This site on an SMI1/KNR4 family protein from Bacteroidales poses a mixed chemical problem: acidic side chains and loop backbone lie beside aromatic and aliphatic groups. A binder has to cover the nonpolar surface while compensating the polar groups for the water it displaces.

Target sequence: MFDYKEIERTIKDNNLLFQKIEDADKECLIQRLYDTFVVGNPRALWLSFKYIPYSIDCNREDPYWHLLDIIDKNRVLYFIIDYWNKDFVIYKAKMSDIHIFIGDCEGLDEFYLMTSDFMELYSITDHDDLLHIDVRKNKKISD

Starting minibinder, 74 residues: SEARRSAQRAARAFNRNARRKERAGGSLELSEEDLEGATPAQQQVIREAYELARQGMGLEDVQRYAHSRLFALV

Predicted structure:
């Protein structure tokens, strides 16, 4: 069952170095996420991106498994979990630790990875599409 | 789809169970717990993955094999 206890278990059992982002810092990151990537207030962020996302081919496999093939394992990112109806839980962590988390945590569904320079976002949809936006490369949606 | 969610659950369960056995320092030995909740087809994949590990395949390669095969059942 996915809940805070399952998140904590996953971090503890795997000795993950997760820095939890809370309070004002969290609200700032959420605002930055919306301002940069999202139009309006959709029920899920990937429903209304400002940019045309690139869809990454996962060879019909679990998209979470392929993240280490496309994101450097030593890169530090914001791991943004939609815990409950856009009540986000955010960690700053290395991609290698995030990958272990994703492969172990039960019931993990919707999350986003935002790069520390705030220029890139990775998203997995409820149809298991792996989407990538780089604001420097992807075409912004007109209107 | 429900089939893709089932494959995802099986693949993550395999990964979790295999990592726990590696952390415990023992060989990667198949147990009845590893097959709980899996369909007969998924169980066949899990058994094959453990056999590859027994033959000397590294954990990451075994995990990639298992994930690929489980999603191929979808």
């Amino acid at each position: 069952m996915f809940d805070y206890k399952e998140i904590e278990r996953t971090i503890k059992d795997n000795n993950l170095l997760f820095q939890k982002i809370e309070d004002a810092d969290k609200e700032c990151l959420i605002q930055r996420l919306y301002d940069t990537f999202v139009v309006g207030n959709p029920r899920a962020l990937w429903l209304s991106f400002k940019y045309i996302p690139y869809s990454i081919d996962c060879n019909r496999e679990d998209p979470y498994w392929h993240l280490l093939d496309i994101i450097d394992k030593n890169r530090v990112l914001y791991f943004i979990i939609d815990y409950w109806n856009k009540d986000f839980v955010i960690y700053k962590a290395k991609m290698s630790d995030i990958h272990i988390f994703i492969g172990d945590c039960e019931g993990l569904d919707e999350f986003y990875l935002m790069t520390s320079d705030f220029m890139e976002l990775y998203s997995i949809t409820d149809h298991d599409d792996l989407l990538h936006i780089d604001v420097r490369k992807n075409k912004k949606i007109s209107d | 789809s429900e089939a893709r969610r089932s494959a995802q659950r099986a693949a993550r369960a395999f990964n979790r169970n295999a990592r726990r056995k590696e952390r415990a320092g023992g060989s990667l030995e198949l147990s009845e717990e590893d097959l709980e909740g899996a369909t007969p087809a998924q169980q066949q994949v899990i058994r094959e993955a453990y056999e590859l590990a027994r033959q000397g395949m590294g954990l990451e390669d075994v995990q990639r094999y298992a994930h690929s095969r489980l999603f191929a059942l979808v």

In the starting design, the first lead, binder helix 1 ran along the target's Ile100 to Asp109 stretch, while helix 3 faced target Glu61, Asp62 and Trp65. All structures and binding effects here, however plausible, were computed rather than measured.

## Variant 1

N15S, Q63A and R64L were together predicted to weaken binding. Binder Asn15 had hydrogen-bonded to the target's Gly103 backbone, while Gln63 and Arg64 lay against target Trp65. Shorter side chains may have reached these partners poorly, but the variant could not be placed reliably, so its contacts were unknown.

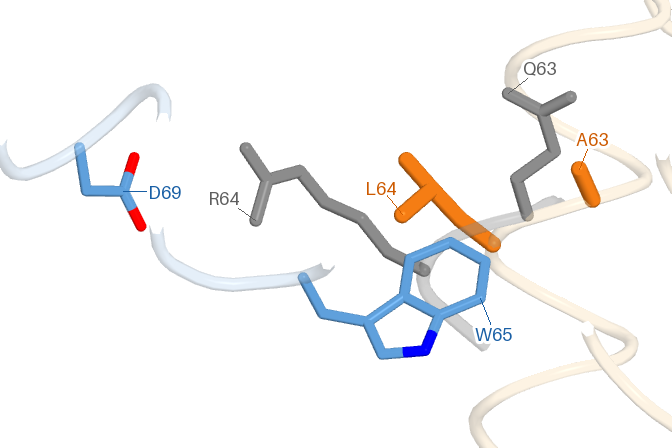
R64L and Q63A near target Trp65 and Asp69, with old side chains gray, new ones orange and target residues blue. In every panel, a dashed line is a polar contact in that particular model; the discussion ignores those that don't recur across predictions.

## Variant 2

With R12H, R19E, R23K and R64H, the design was expected to be a weaker binder. The replaced arginines had contacted target Leu108, Ile100, Asp13 and Trp65, respectively. No dependable complex emerged, though shedding positive charge plausibly suited this acidic site badly.

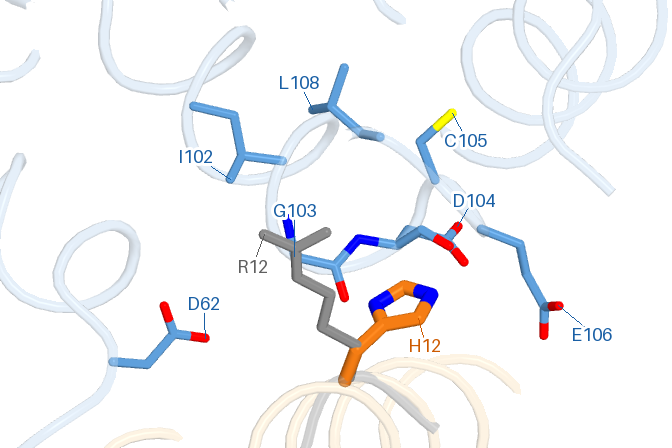
R12H, overlaid on the earlier pose, near target Asp62, Gly103 and Leu108.

## Variant 3

The Q8Y, R64G and H67M variant was predicted to bind worse. Binder Gln8 had only grazed the target, whereas Arg64 and His67 rested on target Trp65. Glycine offers no side chain and may have loosened helix 3, although the new arrangement was uncertain.

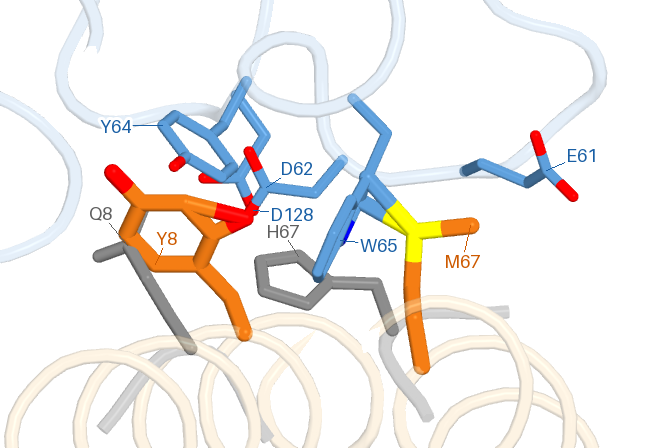
Q8Y and H67M beside target Asp62, Tyr64, Trp65 and Asp128.

## Variant 4

Combining R19F, R64Y and S68E was predicted to weaken binding. Phenylalanine might have suited target Ile100, which binder Arg19 had touched, but glutamate risked repelling target Glu61, the hydrogen-bond partner of binder Ser68. Without a trustworthy structure, neither idea could be checked.

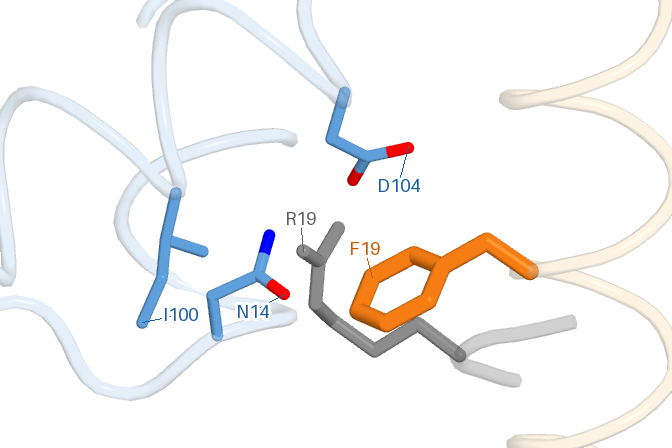
R19F near target Asn14, Ile100 and Asp104.

## Variant 5

R4K, R16E, R19K and F71D were expected to give a weaker binder. Binder Arg16 had formed a salt bridge with target Glu106, and Phe71 had leaned on target Glu61 and Asp62. The binding mode was unresolved, but new acids at both positions could have been repelled.

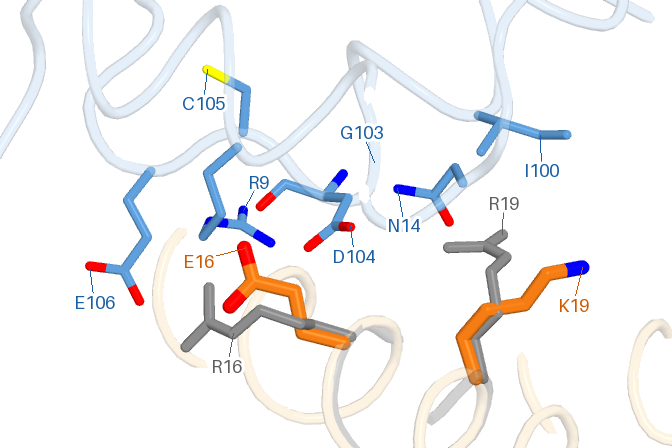
R16E and R19K, overlaid on the earlier pose, near target Ile100, Asp104 and Glu106.

## Variant 6

A design carrying R4E, R12K and Q63G was predicted to bind worse. It reversed the charge of binder Arg4, the partner of target Asp128, and replaced Arg12, which had hydrogen-bonded to the target's Leu108 backbone. Either change, or the helical glycine, might explain the result; no credible placement was found.

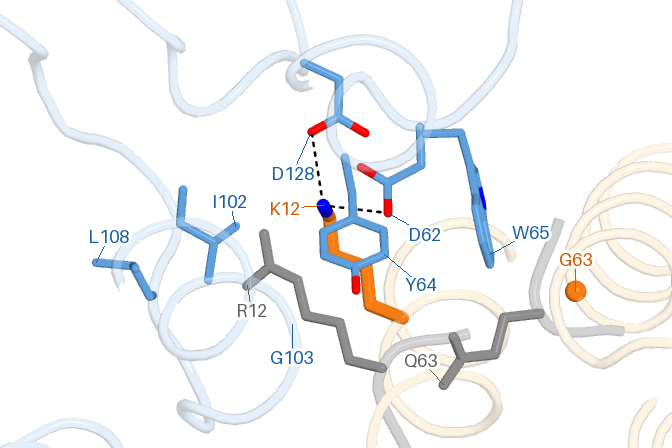
R12K and Q63G near target Tyr64, Trp65 and Leu108.

## Variant 7

R4Y, R12M, E60A and R64N were predicted to weaken binding. Tyrosine could not reproduce binder Arg4's salt bridge to target Asp128, and methionine lacks the hydrogen-bond donors of an arginine side chain. Binder Glu60 had merely brushed target Trp65. The new contacts remained undetermined.

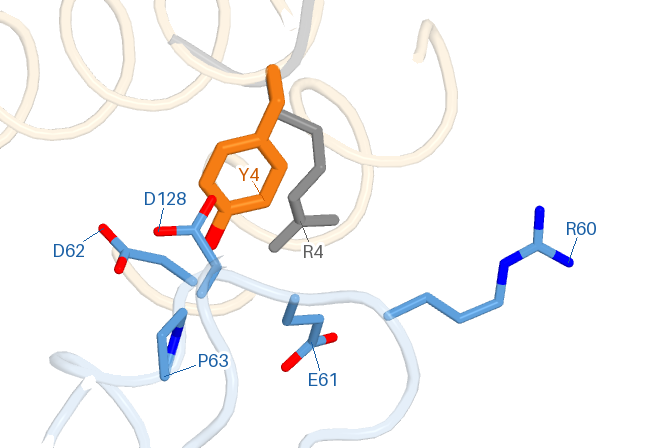
R4Y, overlaid on the earlier pose, near target Asp62 and Asp128.

## Variant 8

The R12H, N15V, R23Q and R64Y variant was expected to be a weaker binder. Binder Arg12, Asn15 and Arg23 had all hydrogen-bonded to target backbone, at Leu108, Gly103 and Asp13. Shorter or nonpolar replacements may have missed those bonds, though the modelled geometry was too doubtful to tell.

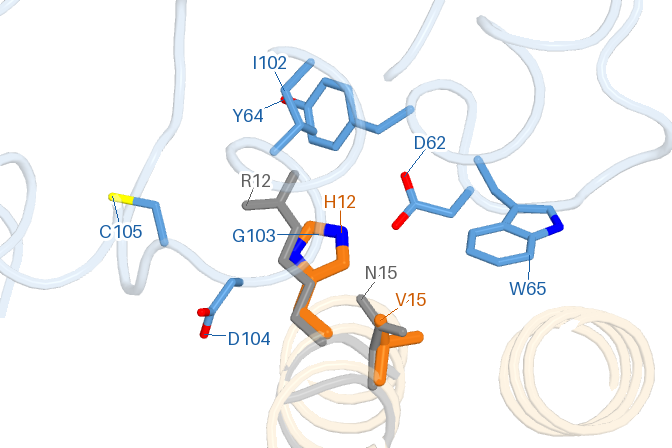
R12H and N15V, overlaid on the earlier pose, near target Tyr64, Ile102 and Gly103.

## Variant 9

Introducing R5Y, R12Y, R64Y and H67Y was predicted to weaken binding. Binder Arg5 and Arg64 had paired with target Asp109 and Asp69. Tyrosines can stack against aromatic residues, but perhaps could not repay the lost charge and flexibility. No clear docking arrangement resulted.

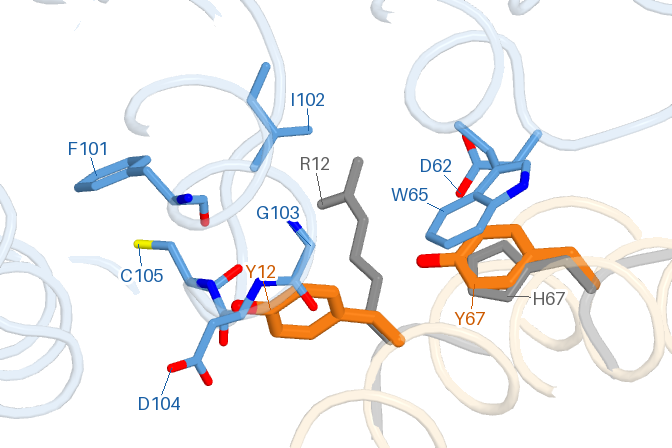
R12Y and H67Y, overlaid on the earlier pose, near target Asp62, Trp65 and Gly103.

## Variant 10

With R19D, R23Q and Q63F, the binder was predicted to bind worse. Its Arg19 had lain against target Ile100, and its Arg23 had reached the target's Asp13 backbone. A short, acidic aspartate seemed a poor cover for isoleucine. Whether the phenylalanine met target Trp65 could not be established.

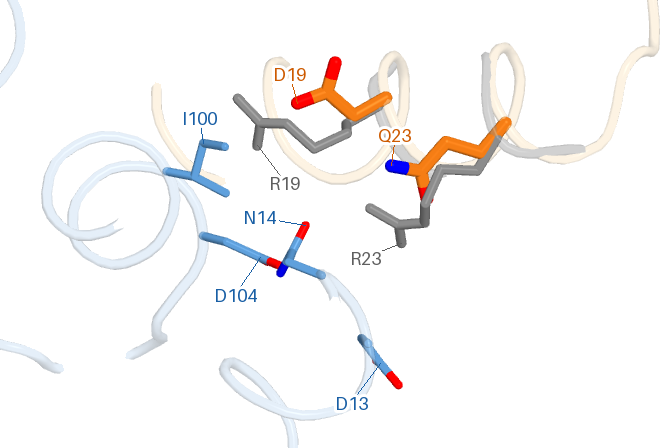
R23Q and R19D, overlaid on the earlier pose, near target Asp13, Asn14 and Ile100.

## Variant 11

Q8F, Q63M and F71Y were expected to yield a weaker binder. Binder Gln8 had been peripheral, Gln63 had touched target Trp65, and Phe71 had met target Glu61 and Asp62. Charge was unchanged, and with no reliable new structure, the contacts did not explain the result.

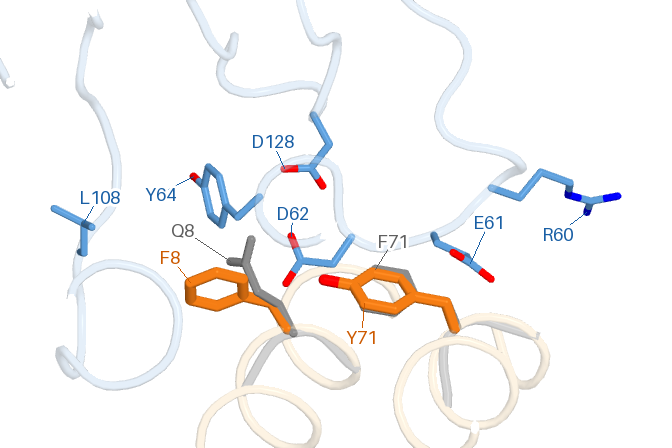
F71Y and Q8F, overlaid on the earlier pose, near target Glu61, Asp62 and Tyr64.

## Variant 12

R16H, R64Y and F71T were predicted to weaken binding. They removed the arginines paired with target Glu106 and Asp69, along with the ring covering target Glu61 and Asp62. These losses may have added up, but the complex was poorly defined. The starting design remained the current lead, with no edits kept so far.

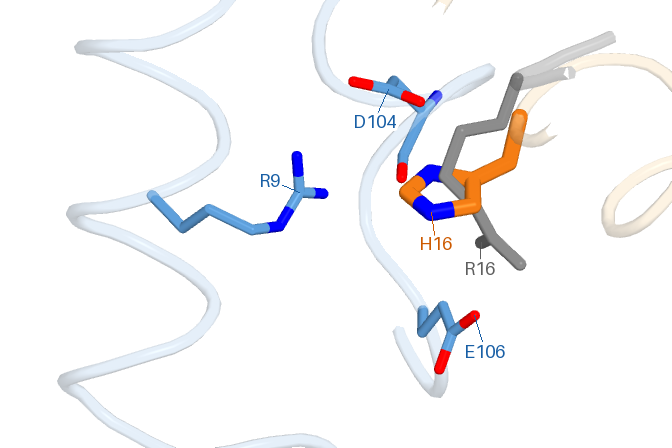
R16H near target Arg9, Asp104 and Glu106.

## Variant 13

A41E, R64K, H67R and S68R were predicted to strengthen binding, and all were carried into the current lead. Where binder His67 had touched target Trp65, Arg67 lay against target Tyr64 and Asp62, forming a salt bridge with the latter. Binder Arg68 replaced serine's hydrogen bond to target Glu61 with a salt bridge. Binder Lys64 stayed on target Trp65 but lost the pairing with Asp69.

Elsewhere, binder Arg12 shifted from target Tyr64 toward Ile102, Gly103 and Asp104, and Glu41 in binder helix 2 made no lasting contact. Matching the acidic loop with arginines was a likely benefit, although no edit was isolated.

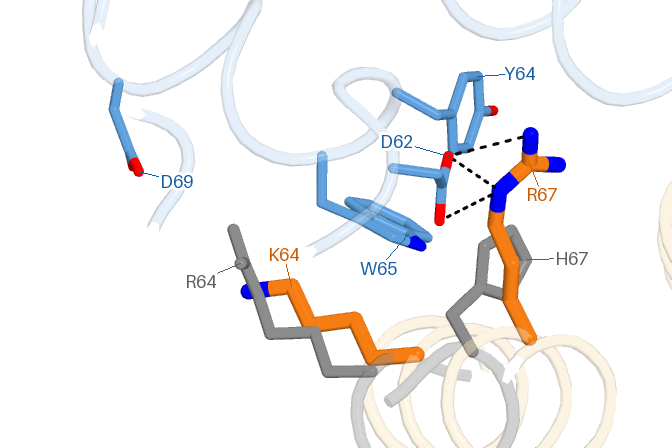
H67R and R64K near target Asp62, Tyr64, Trp65 and Asp69.

## Variant 14

Adding N15H, N17F, K21F and I46F was predicted to weaken binding greatly, so the current lead stood. Of these binder positions, only Asn15 had steadily engaged the target, fitting against Gly103 and hydrogen-bonding to its backbone. Histidine may have fitted badly, or the phenylalanines may have disturbed the binder itself; no convincing complex was obtained.

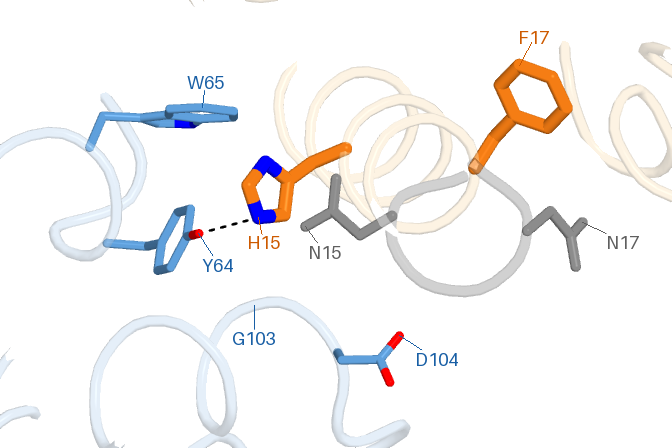
N15H and N17F with target Tyr64, Trp65, Gly103 and Asp104.

## Variant 15

The A7F, N15K and R68E variant was expected to be a much weaker binder and was dropped. Binder Ala7 had lacked a steady partner, but the other edits replaced the asparagine at target Gly103 and reversed the charge facing target Glu61. Both were plausible liabilities, though the variant's position on the target was unsettled.

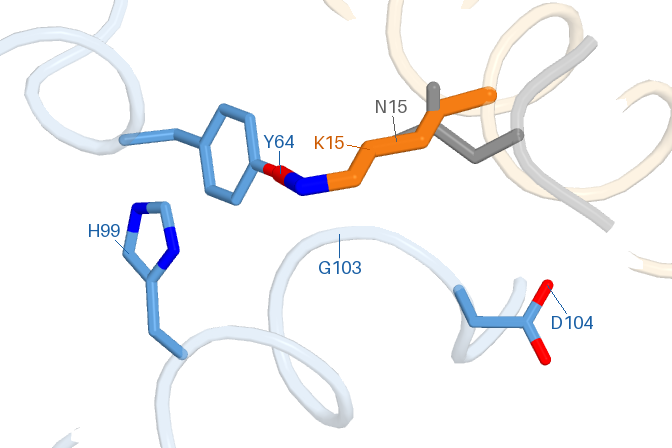
N15K near target Tyr64, His99, Gly103 and Asp104.

## Variant 16

With N17H, Q63L and Y65F, the design was predicted to bind far better and became the current lead. Binder Gln63 had only skimmed target Trp65 in the previous lead, whereas Leu63 settled against it. Leucine's nonpolar branch suits an indole ring, which may explain the gain. Binder positions 17 and 65 made no persistent target contact before or after, but indirect contributions could not be excluded.

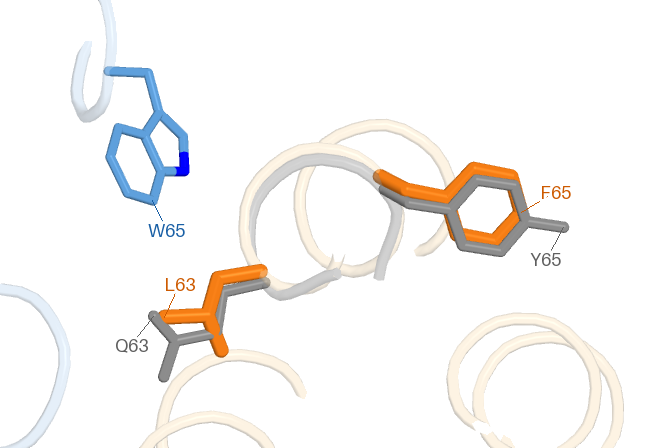
Q63L and Y65F on the binder, with target Trp65.

## Variant 17

A24E, L63Q, K64R and R67H were predicted to weaken binding sharply and were not kept. Binder Gln63 still touched target Trp65, and binder Arg64 regained its salt bridge to target Asp69. Binder His67 hydrogen-bonded to the backbone of target Asp62 in place of arginine's salt bridge, while Glu24 had no stable partner.

Binder Arg5 also gained salt bridges to target Asp109 and Asp128, while Arg4 and Arg12 lost some packing. Added ion pairs thus apparently could not offset the other changes, including the loss of leucine and arginine beside the tryptophan.

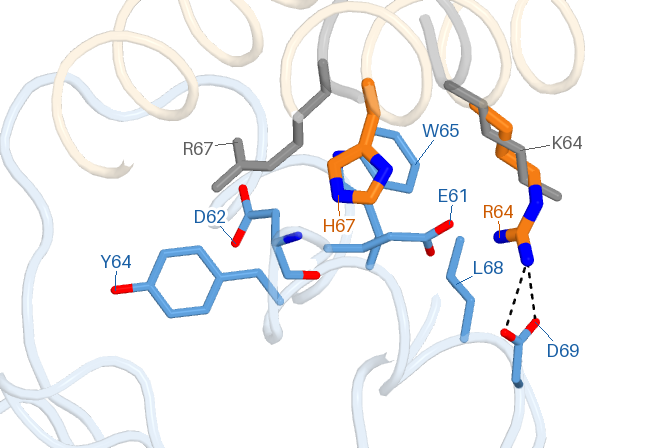
R67H and K64R near target Glu61, Asp62, Trp65 and Asp69.

## Variant 18

A18L, K64E and F71K were expected to make a far weaker binder, leaving the current lead unchanged. The binder sat differently on the target. Its Glu64 lost lysine's contact with target Trp65, and its Lys71 met target Glu61 and the Asn59 backbone, where phenylalanine had covered target Asp62. Position 18 stayed out of steady contact. An acid near target Asp69, or loss of the ring, may have prompted the shift.

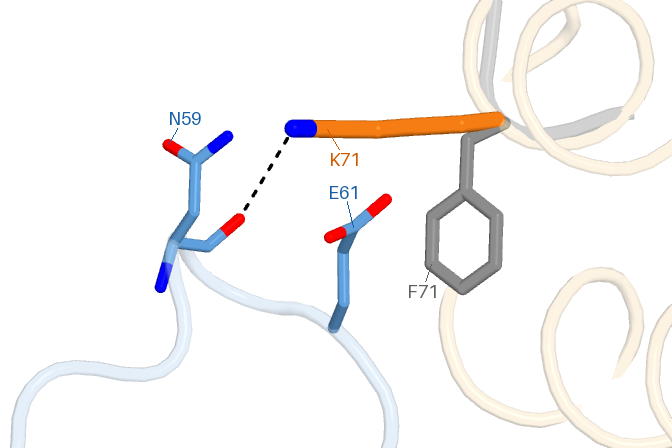
F71K near target Asn59 and Glu61, with the old binder overlaid on the new pose.

## The resulting design

Variant 16 was the best overall and was predicted to bind far better than the start. It carried N17H, A41E, Q63L, R64K, Y65F, H67R and S68R.

Final sequence: SEARRSAQRAARAFNRHARRKERAGGSLELSEEDLEGATPEQQQVIREAYELARQGMGLEDVLKFARRRLFALV

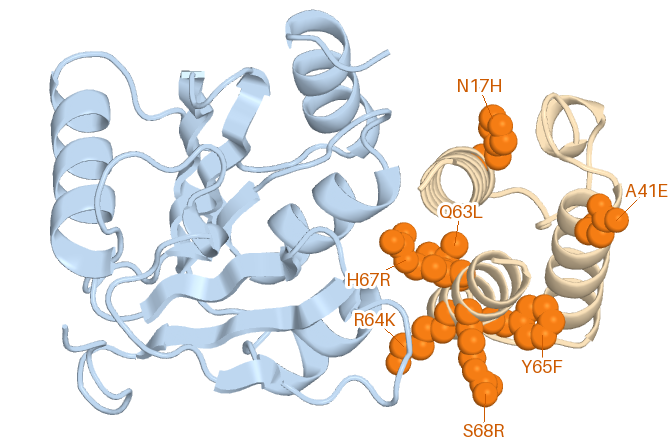
The whole final complex, with the target pale blue, the binder pale orange and side chains that differ from the start as orange spheres.

On binder helix 1, the predictions favored long, positive hydrogen-bond donors: Arg4 at target Asp128, Arg12 at the backbone of target Ile102, Cys105 and Leu108, and Arg16 at target Asp104 and Glu106. The small amide of binder Asn15 fitted target Gly103. Farther along, binder Arg19 covered target Ile100, while Arg20 and Arg23 reached target Asp13.

On helix 3, they favored surrounding target Trp65 with nonpolar Leu63 and the side chains of Glu60, Lys64 and Arg67. Binder Arg67 and Arg68 supplied positive charge for target Asp62 and Glu61, with the ring of Phe71 alongside.

Because edits always came in groups, these preferences were inferences. The predictions argued against acids at binder positions 4, 16, 19, 64, 68 and 71, against replacing Arg12, Asn15 or Phe71, and against putting glycine in helix 3 or exchanging interface arginines for aromatic rings.